Substitutions in a nanobody against a PhnB-like protein

The nanobody covered a mostly helical patch on a bacterial PhnB-like domain-containing protein, where small and aromatic side chains lay among charged and polar ones. All structures and binding effects described here came from prediction rather than experiment.

Target sequence: MPKNTICLWFDKDAEAAARFYAATFPDSAVGDVTRAPGDYPDGKQGEVLVVGFTVAGIPCIGLNGGPTFKHNEAFSFQISTEDQEETDRYWNAIVGNGGQESECGWCKDKWGISWQITPRVLMDALAAGGDEAKRAFNVMMTMKKIDVAAIEAARRG

Starting nanobody: QVQLQESGGGLVQAGGSLRLSCAASGHTSSIFYMGWFRQAPGKEREFVGAINLLNGKTSYADSVKDRFTISRDNAKNTVYLEMNNLKPEDTAVYYCAAARRVLPDDDDEEEYDYWGQGTQVTVSS

Predicted complex (target, then binder):
Amino acid sequence: MPKNTICLWFDKDAEAAARFYAATFPDSAVGDVTRAPGDYPDGKQGEVLVVGFTVAGIPCIGLNGGPTFKHNEAFSFQISTEDQEETDRYWNAIVGNGGQESECGWCKDKWGISWQITPRVLMDALAAGGDEAKRAFNVMMTMKKIDVAAIEAARRG
Amino acid sequence: QVQLQESGGGLVQAGGSLRLSCAASGHTSSIFYMGWFRQAPGKEREFVGAINLLNGKTSYADSVKDRFTISRDNAKNTVYLEMNNLKPEDTAVYYCAAARRVLPDDDDEEEYDYWGQGTQVTVSS
Repeated sequence: MPKNTICLWFDKDAEAAARFYAATFPDSAVGDVTRAPGDYPDGKQGEVLVVGFTVAGIPCIGLNGGPTFKHNEAFSFQISTEDQEETDRYWNAIVGNGGQESECGWCKDKWGISWQITPRVLMDALAAGGDEAKRAFNVMMTMKKIDVAAIEAARRG
Repeated sequence: QVQLQESGGGLVQAGGSLRLSCAASGHTSSIFYMGWFRQAPGKEREFVGAINLLNGKTSYADSVKDRFTISRDNAKNTVYLEMNNLKPEDTAVYYCAAARRVLPDDDDEEEYDYWGQGTQVTVSS
């Protein structure tokens, strides 16, 4: 049993979300399902309460805690990609299956969890520092999904 | 937007093997699931199997589970159906289908957005 596990709050859809992540990202799977042992304000005995799962190697649980809490951008998963085709695949999977676009390579999934779909070229450009990093950063600020070719061009000046 | 083209159908003796191909073209970054269906003369079209294009996981109808295998090549956009130990009951037109959903109900035809024209497989006794 891992020492550290990310718990994500859901209204009632933790299992559906876990199945979506397992179907979308590498090294991802649905784990154990725990049903409620008794009634609580937003659910009943026997309903799915906790779903274990892995997202790209990171252990998580989903908690069906009811409608009280909403996700925001203060927490996000960052998924690295090798090229535009992989970037488009994850972006289109999330946005096209009930999610929504945001800025700078960010999007939200159907359940409100934030994702950064971040090509390696962007990470490398920002790590390089100096004028190269500044140009890449400035062009990224104009994007929703990251355009790899535009980042490459910005790196060269 | 997405075009699907099946190939590889034909006549084969019972106990034989065939490999069908389905090539996808167009806006393929927006499809995430591909399936095979078949329709025998006088019958409703039925699910054969499917593959998730993101993680490669497959599923199969019970009637073909130990005889048919779905795979994809490392080059993008082609899915295969390898059919072994063919029976006369496998005679049908085989259709390739693709979905924009990541988790469609894989045996529900209405969840697939794009369809090929079909390829005939005939298994003689």

Numbering runs sequentially along each chain, not by an antibody scheme. The binder's CDR1 lay against target Asp88, Arg89, Asn92 and Ala93, its CDR2 against Ala22, Ala23, Thr24 and Arg89, and its CDR3 against Arg19, Phe20, Ala23, Ala93 and the loop residue Asn97. Each design was made from, and compared with, the best so far, called the parent.

The prediction for p.Ser29Gly/p.Asn55Leu was, in short, far worse. Binder Ser29 had touched target Asp88 and hydrogen-bonded to Asn92, while binder Asn55 had bonded to the Ala22 backbone. Neither new side chain can form hydrogen bonds, but no reliable pose emerged to show which loss mattered.

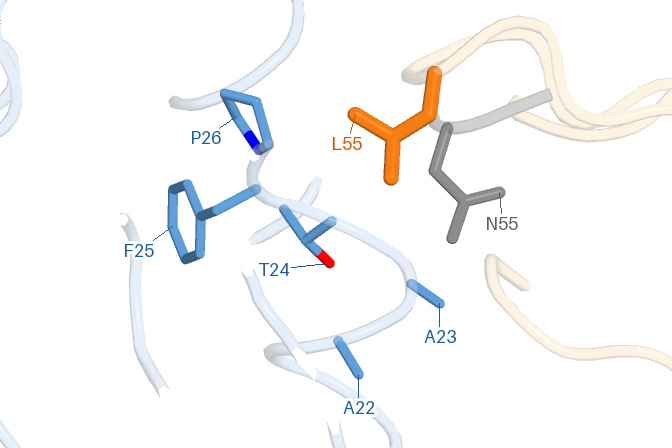
Binder p.Asn55Leu near target Ala22 and Ala23, with the old side chain gray, the new one orange and target residues blue. Only one of the repeated predictions is pictured each time, with dashes for its possible hydrogen bonds; only those that persist from model to model count as bonds in the text.

Predicted affinity after p.Ser29Ile/p.Leu54Ile fell sharply. Position 29 lost its hydroxyl, and binder Leu54, which had rested on target Thr24 and Arg89, became branched closer to the backbone. The pose was uncertain, and either substitution could have been responsible.

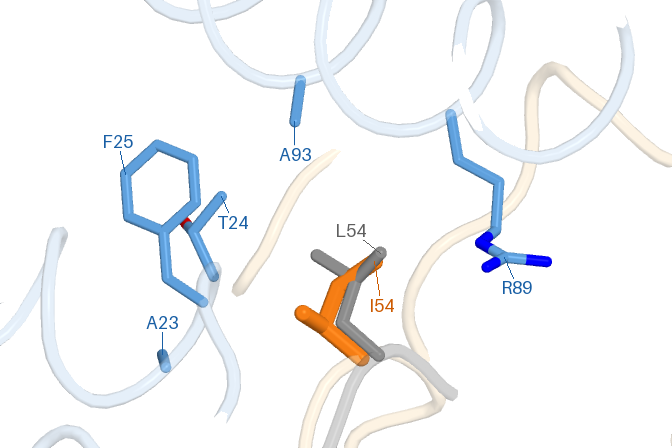
Binder p.Leu54Ile, overlaid on the parent's pose, near target Thr24 and Arg89.

With p.Ser29His/p.Val102Asn, the modelled binder held the target far less firmly, without a dependable pose. Binder Val102 had nestled among target Phe20, Ala23, Ala93 and Asn97. A polar amide may have suited that largely nonpolar spot poorly, or histidine may have crowded Asn92.

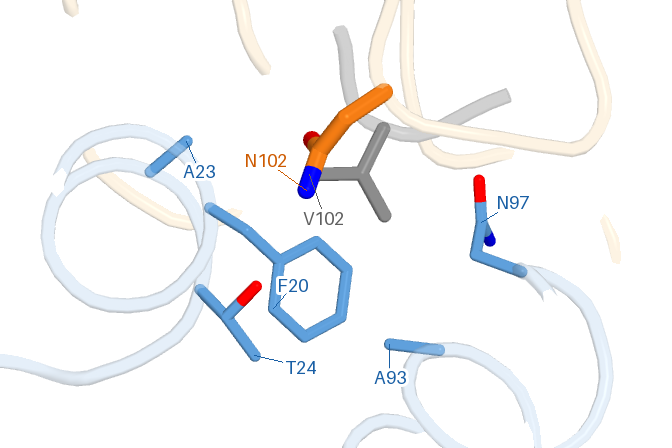
Binder p.Val102Asn, overlaid on the parent's pose, near target Phe20, Ala23 and Ala93.

When p.Phe32Val was introduced, the predicted complex was much weaker and could not be placed with confidence. Binder Phe32 had spread its ring across target Arg89, Asn92 and Ala93. Valine is also hydrophobic, so this lone substitution suggested that size and shape mattered too.

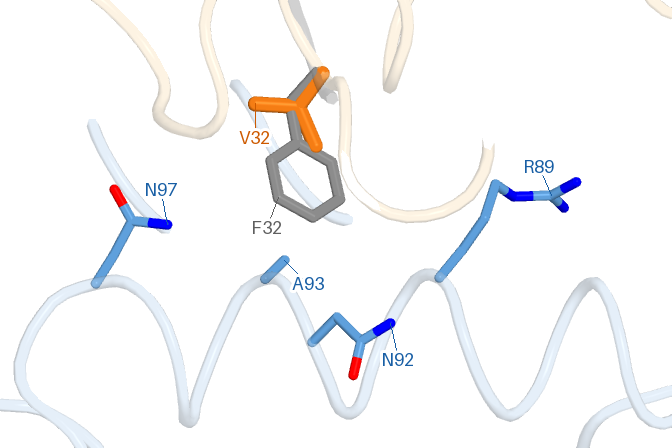
Binder p.Phe32Val, overlaid on the parent's pose, near target Arg89, Asn92 and Ala93.

By the model's reckoning, p.Ser30Gly/p.Leu54Ile was a far weaker binder than the parent. Binder Ser30 had only grazed target Asn92, though glycine could have loosened CDR1. Isoleucine at 54 again came with an unresolved pose, which cast suspicion on it without isolating its effect.

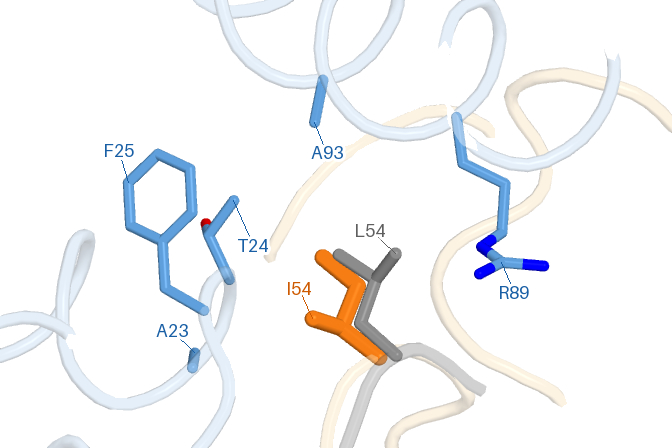
Binder p.Leu54Ile, superposed on the parent complex, beside target Thr24 and Arg89.

The binder with p.Phe32Lys/p.Leu103Phe was a much weaker predicted hit, with no trustworthy pose. Lysine replaced the ring at 32 with a positive charge near target Arg89, a plausible liability. Phenylalanine added bulk where binder Leu103 had met target Arg19, Phe20 and Ala23.

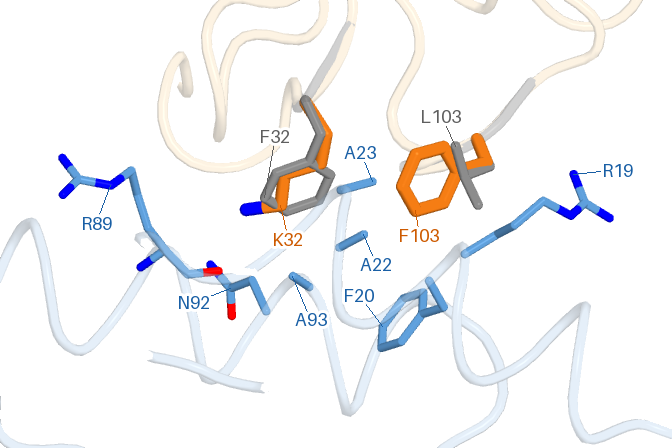
Binder p.Phe32Lys/p.Leu103Phe, overlaid on the parent's pose, near target Arg89, Asn92, Arg19 and Phe20.

For p.Asn52Phe/p.Leu103Met, the computed verdict was far worse. Binder Asn52 had hydrogen-bonded to the backbone of target Ala23, which a phenyl ring cannot do. Methionine at 103 was chemically milder, but the doubtful pose left their shares of the loss unknown.

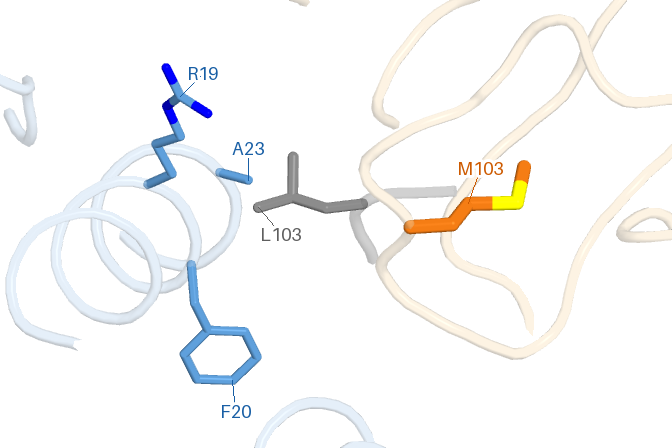
Binder p.Leu103Met near target Arg19, Phe20 and Ala23.

Expected affinity after p.Leu54Phe/p.Arg100Tyr was greatly reduced. Aromatic rings replaced binder Leu54, beside target Thr24 and Arg89, and binder Arg100, which had only brushed Asn97. No convincing pose formed, so contacts could not explain the result.

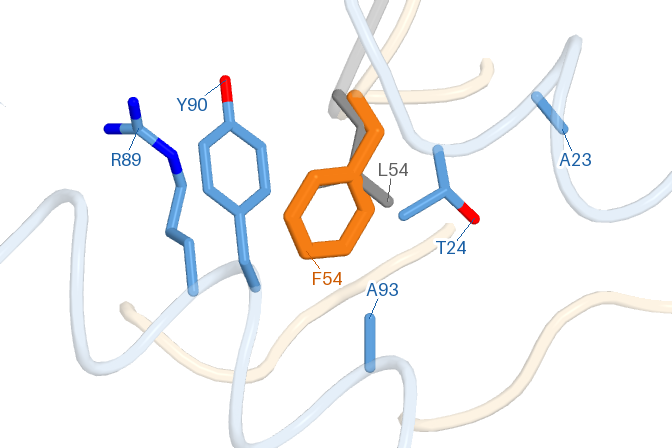
Binder p.Leu54Phe, overlaid on the parent's pose, near target Thr24, Arg89 and Tyr90.

With p.Ser30Arg/p.Leu103Trp, the binder was predicted to hold the target much more loosely. Both substitutions added bulk, one beside target Asn92 and the other against Arg19, Phe20 and Ala23. Crowding was possible, but the pose was too uncertain to tell. The starting nanobody remained the parent.

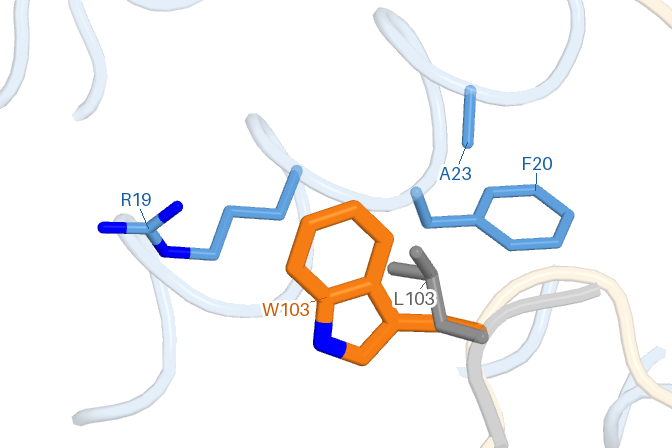
Binder p.Leu103Trp near target Arg19, Phe20 and Ala23.

When p.Ser29Thr was introduced, the modelled complex was far tighter. Binder Thr29 kept serine's hydrogen bonding to target Asn92 and its contact with Asp88, and also packed against Arg89. Threonine adds a methyl group while retaining the hydroxyl that glycine, isoleucine and histidine lacked, which probably explained its fit. The gain came despite binder Asn55 losing hold of Ala22 and Ala23. This design became the parent.

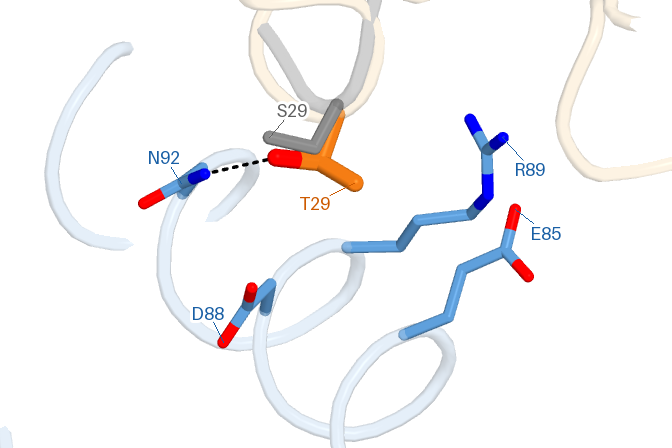
Binder p.Ser29Thr near target Asp88, Arg89 and Asn92.

As modelled, p.Arg100Tyr was a weaker binder than the new parent. Binder position 100 now made a backbone hydrogen bond to target Asn97, and did so with either side chain. The contacts therefore did not account for the decline, and arginine stayed.

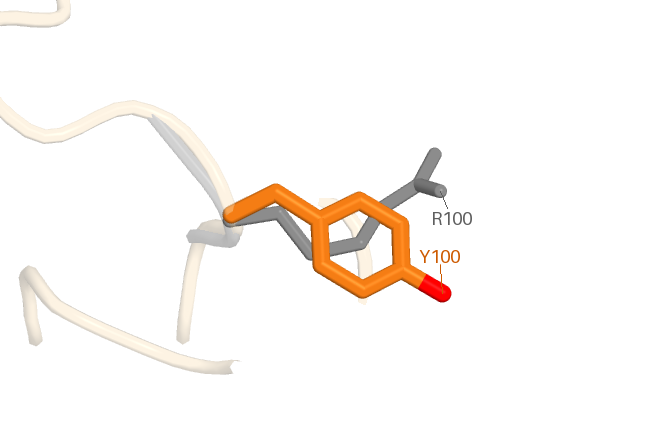
Binder p.Arg100Tyr, with no target residue close enough to be drawn.

The p.Asn52Phe/p.Leu103Asn binder was a far weaker hit in the prediction. Binder Phe52 touched target Ala23 but gave up the hydrogen bond to its backbone, while binder Asn103 traded packing on Arg19 and Ala23 for a bond to the Arg19 backbone. Elsewhere, binder Ser30 lost the hydrogen bond it made to Asn92 in the parent, and Leu54 left Arg89. The new contacts apparently repaid little of this.

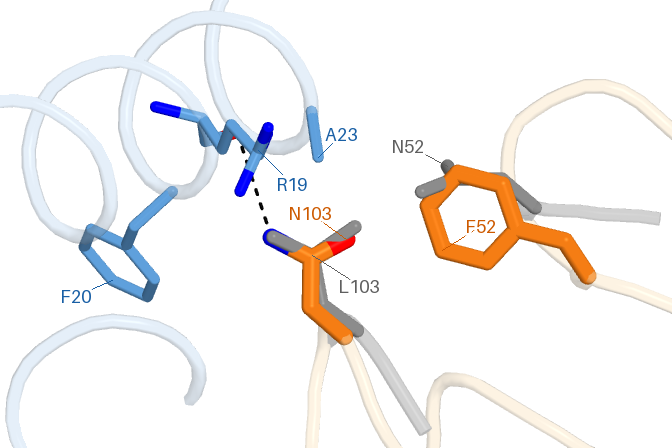
Binder p.Asn52Phe/p.Leu103Asn near target Arg19, Phe20 and Ala23.

In a word, the prediction for p.Leu103Pro/p.Asp108Asn was better. Binder Pro103 kept contact with target Arg19 but not Ala23, and Val102 lost Ala93. Meanwhile, the backbone of binder Thr28 gained a hydrogen bond to Arg89, and Leu54 reached Tyr90. Proline may have stiffened CDR3, while position 108 shed a negative charge without steadily touching the target. Neither could be credited alone, and both passed into the next parent.

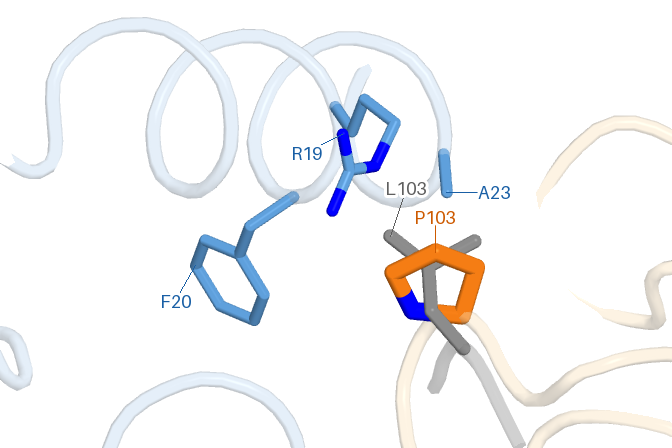
Binder p.Leu103Pro near target Arg19, Phe20 and Ala23.

Computed affinity after p.Lys57Arg was essentially unchanged. Binder Lys57 in CDR2 had scarcely reached target Ser28, whereas arginine hydrogen-bonded to the backbone of Ala22 and Ser28. Such bonds at an interface's edge may do little more than replace bonds to water. The parent kept lysine.

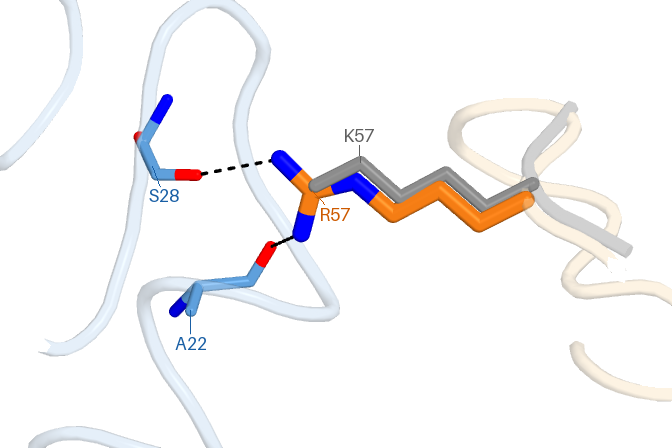
Binder p.Lys57Arg near target Ala22 and Ser28.

With p.Leu54Phe/p.Asp106Glu, the modelled binder held the target more firmly. Binder Phe54 retained leucine's contacts with target Thr24, Arg89 and Tyr90 and extended to Ala93, while position 106 had no lasting contact before or after. Fuller packing by the ring was the likelier cause, though it was not isolated. Phe54 had fared badly alongside Tyr100 in the starting nanobody, so its value may have depended on context. Both substitutions were carried forward.

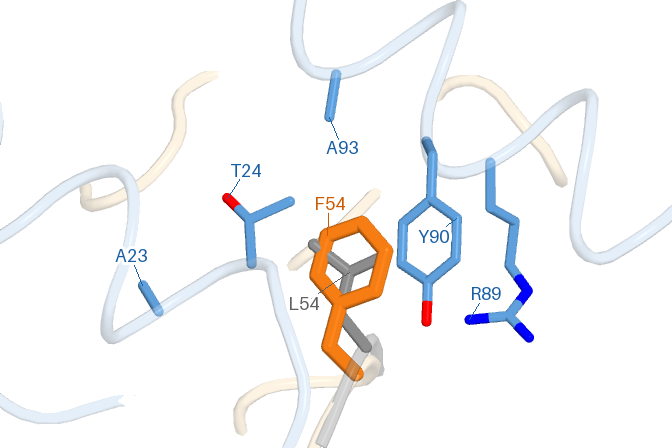
Binder p.Leu54Phe near target Thr24, Arg89, Tyr90 and Ala93.

When p.Phe32Ala was introduced, the predicted complex was far weaker. Binder Ala32 kept none of the ring's steady contacts with target Arg89, Asn92 and Ala93, the pose shifted, and binder Ser30 lost its hydrogen bond to Asn92. Together with the valine result, this suggested that the ring anchored the binder. The parent was retained.

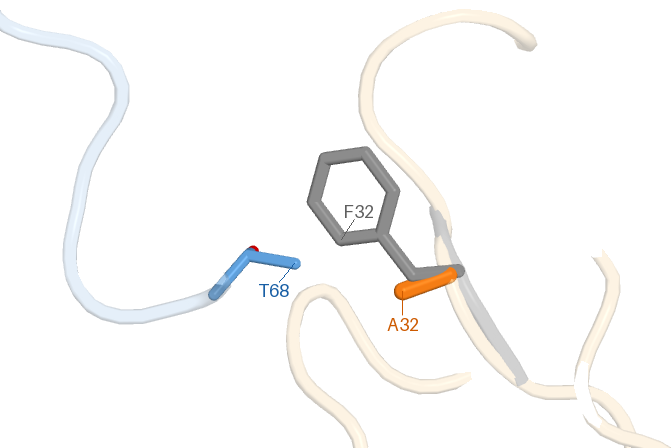
Binder p.Phe32Ala near target Thr68, with the parent laid onto the new pose.

The best design overall carried p.Ser29Thr/p.Leu54Phe/p.Leu103Pro/p.Asp106Glu/p.Asp108Asn. It was predicted to bind far better than the starting nanobody, with a confidently modelled interface.

Final nanobody: QVQLQESGGGLVQAGGSLRLSCAASGHTTSIFYMGWFRQAPGKEREFVGAINLFNGKTSYADSVKDRFTISRDNAKNTVYLEMNNLKPEDTAVYYCAAARRVPPDEDNEEEYDYWGQGTQVTVSS

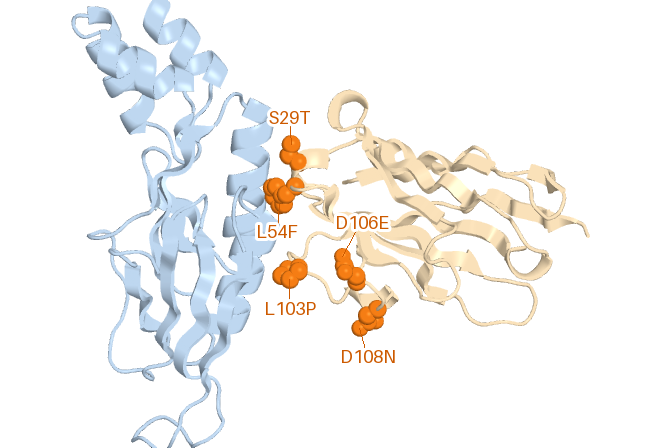
The whole final complex, with the target pale blue, the binder pale orange and side chains that differ from the start as orange spheres.

The predictions favored a binder that covered target Arg89 and Ala93 with aromatic rings, most clearly at position 32 and more tentatively at 54. They favored small hydroxyl side chains bonding to Asn92, especially threonine at 29, with serine retained at 30. The best design also kept Asn52 bonded to the target's Ala23 backbone, nonpolar Val102 against Phe20 and Ala23, and compact Pro103 on Arg19, while the backbone at 100 and 102 bonded to Asn97.

The clearest things to avoid were shrinking Phe32 and placing tyrosine at 100. Losing the hydroxyl at 29, isoleucine at 54, phenylalanine at 52, asparagine at 102 or 103, and large side chains at 103 were also disfavored, though only in combinations. Extra hydrogen bonds from position 57 brought no predicted gain.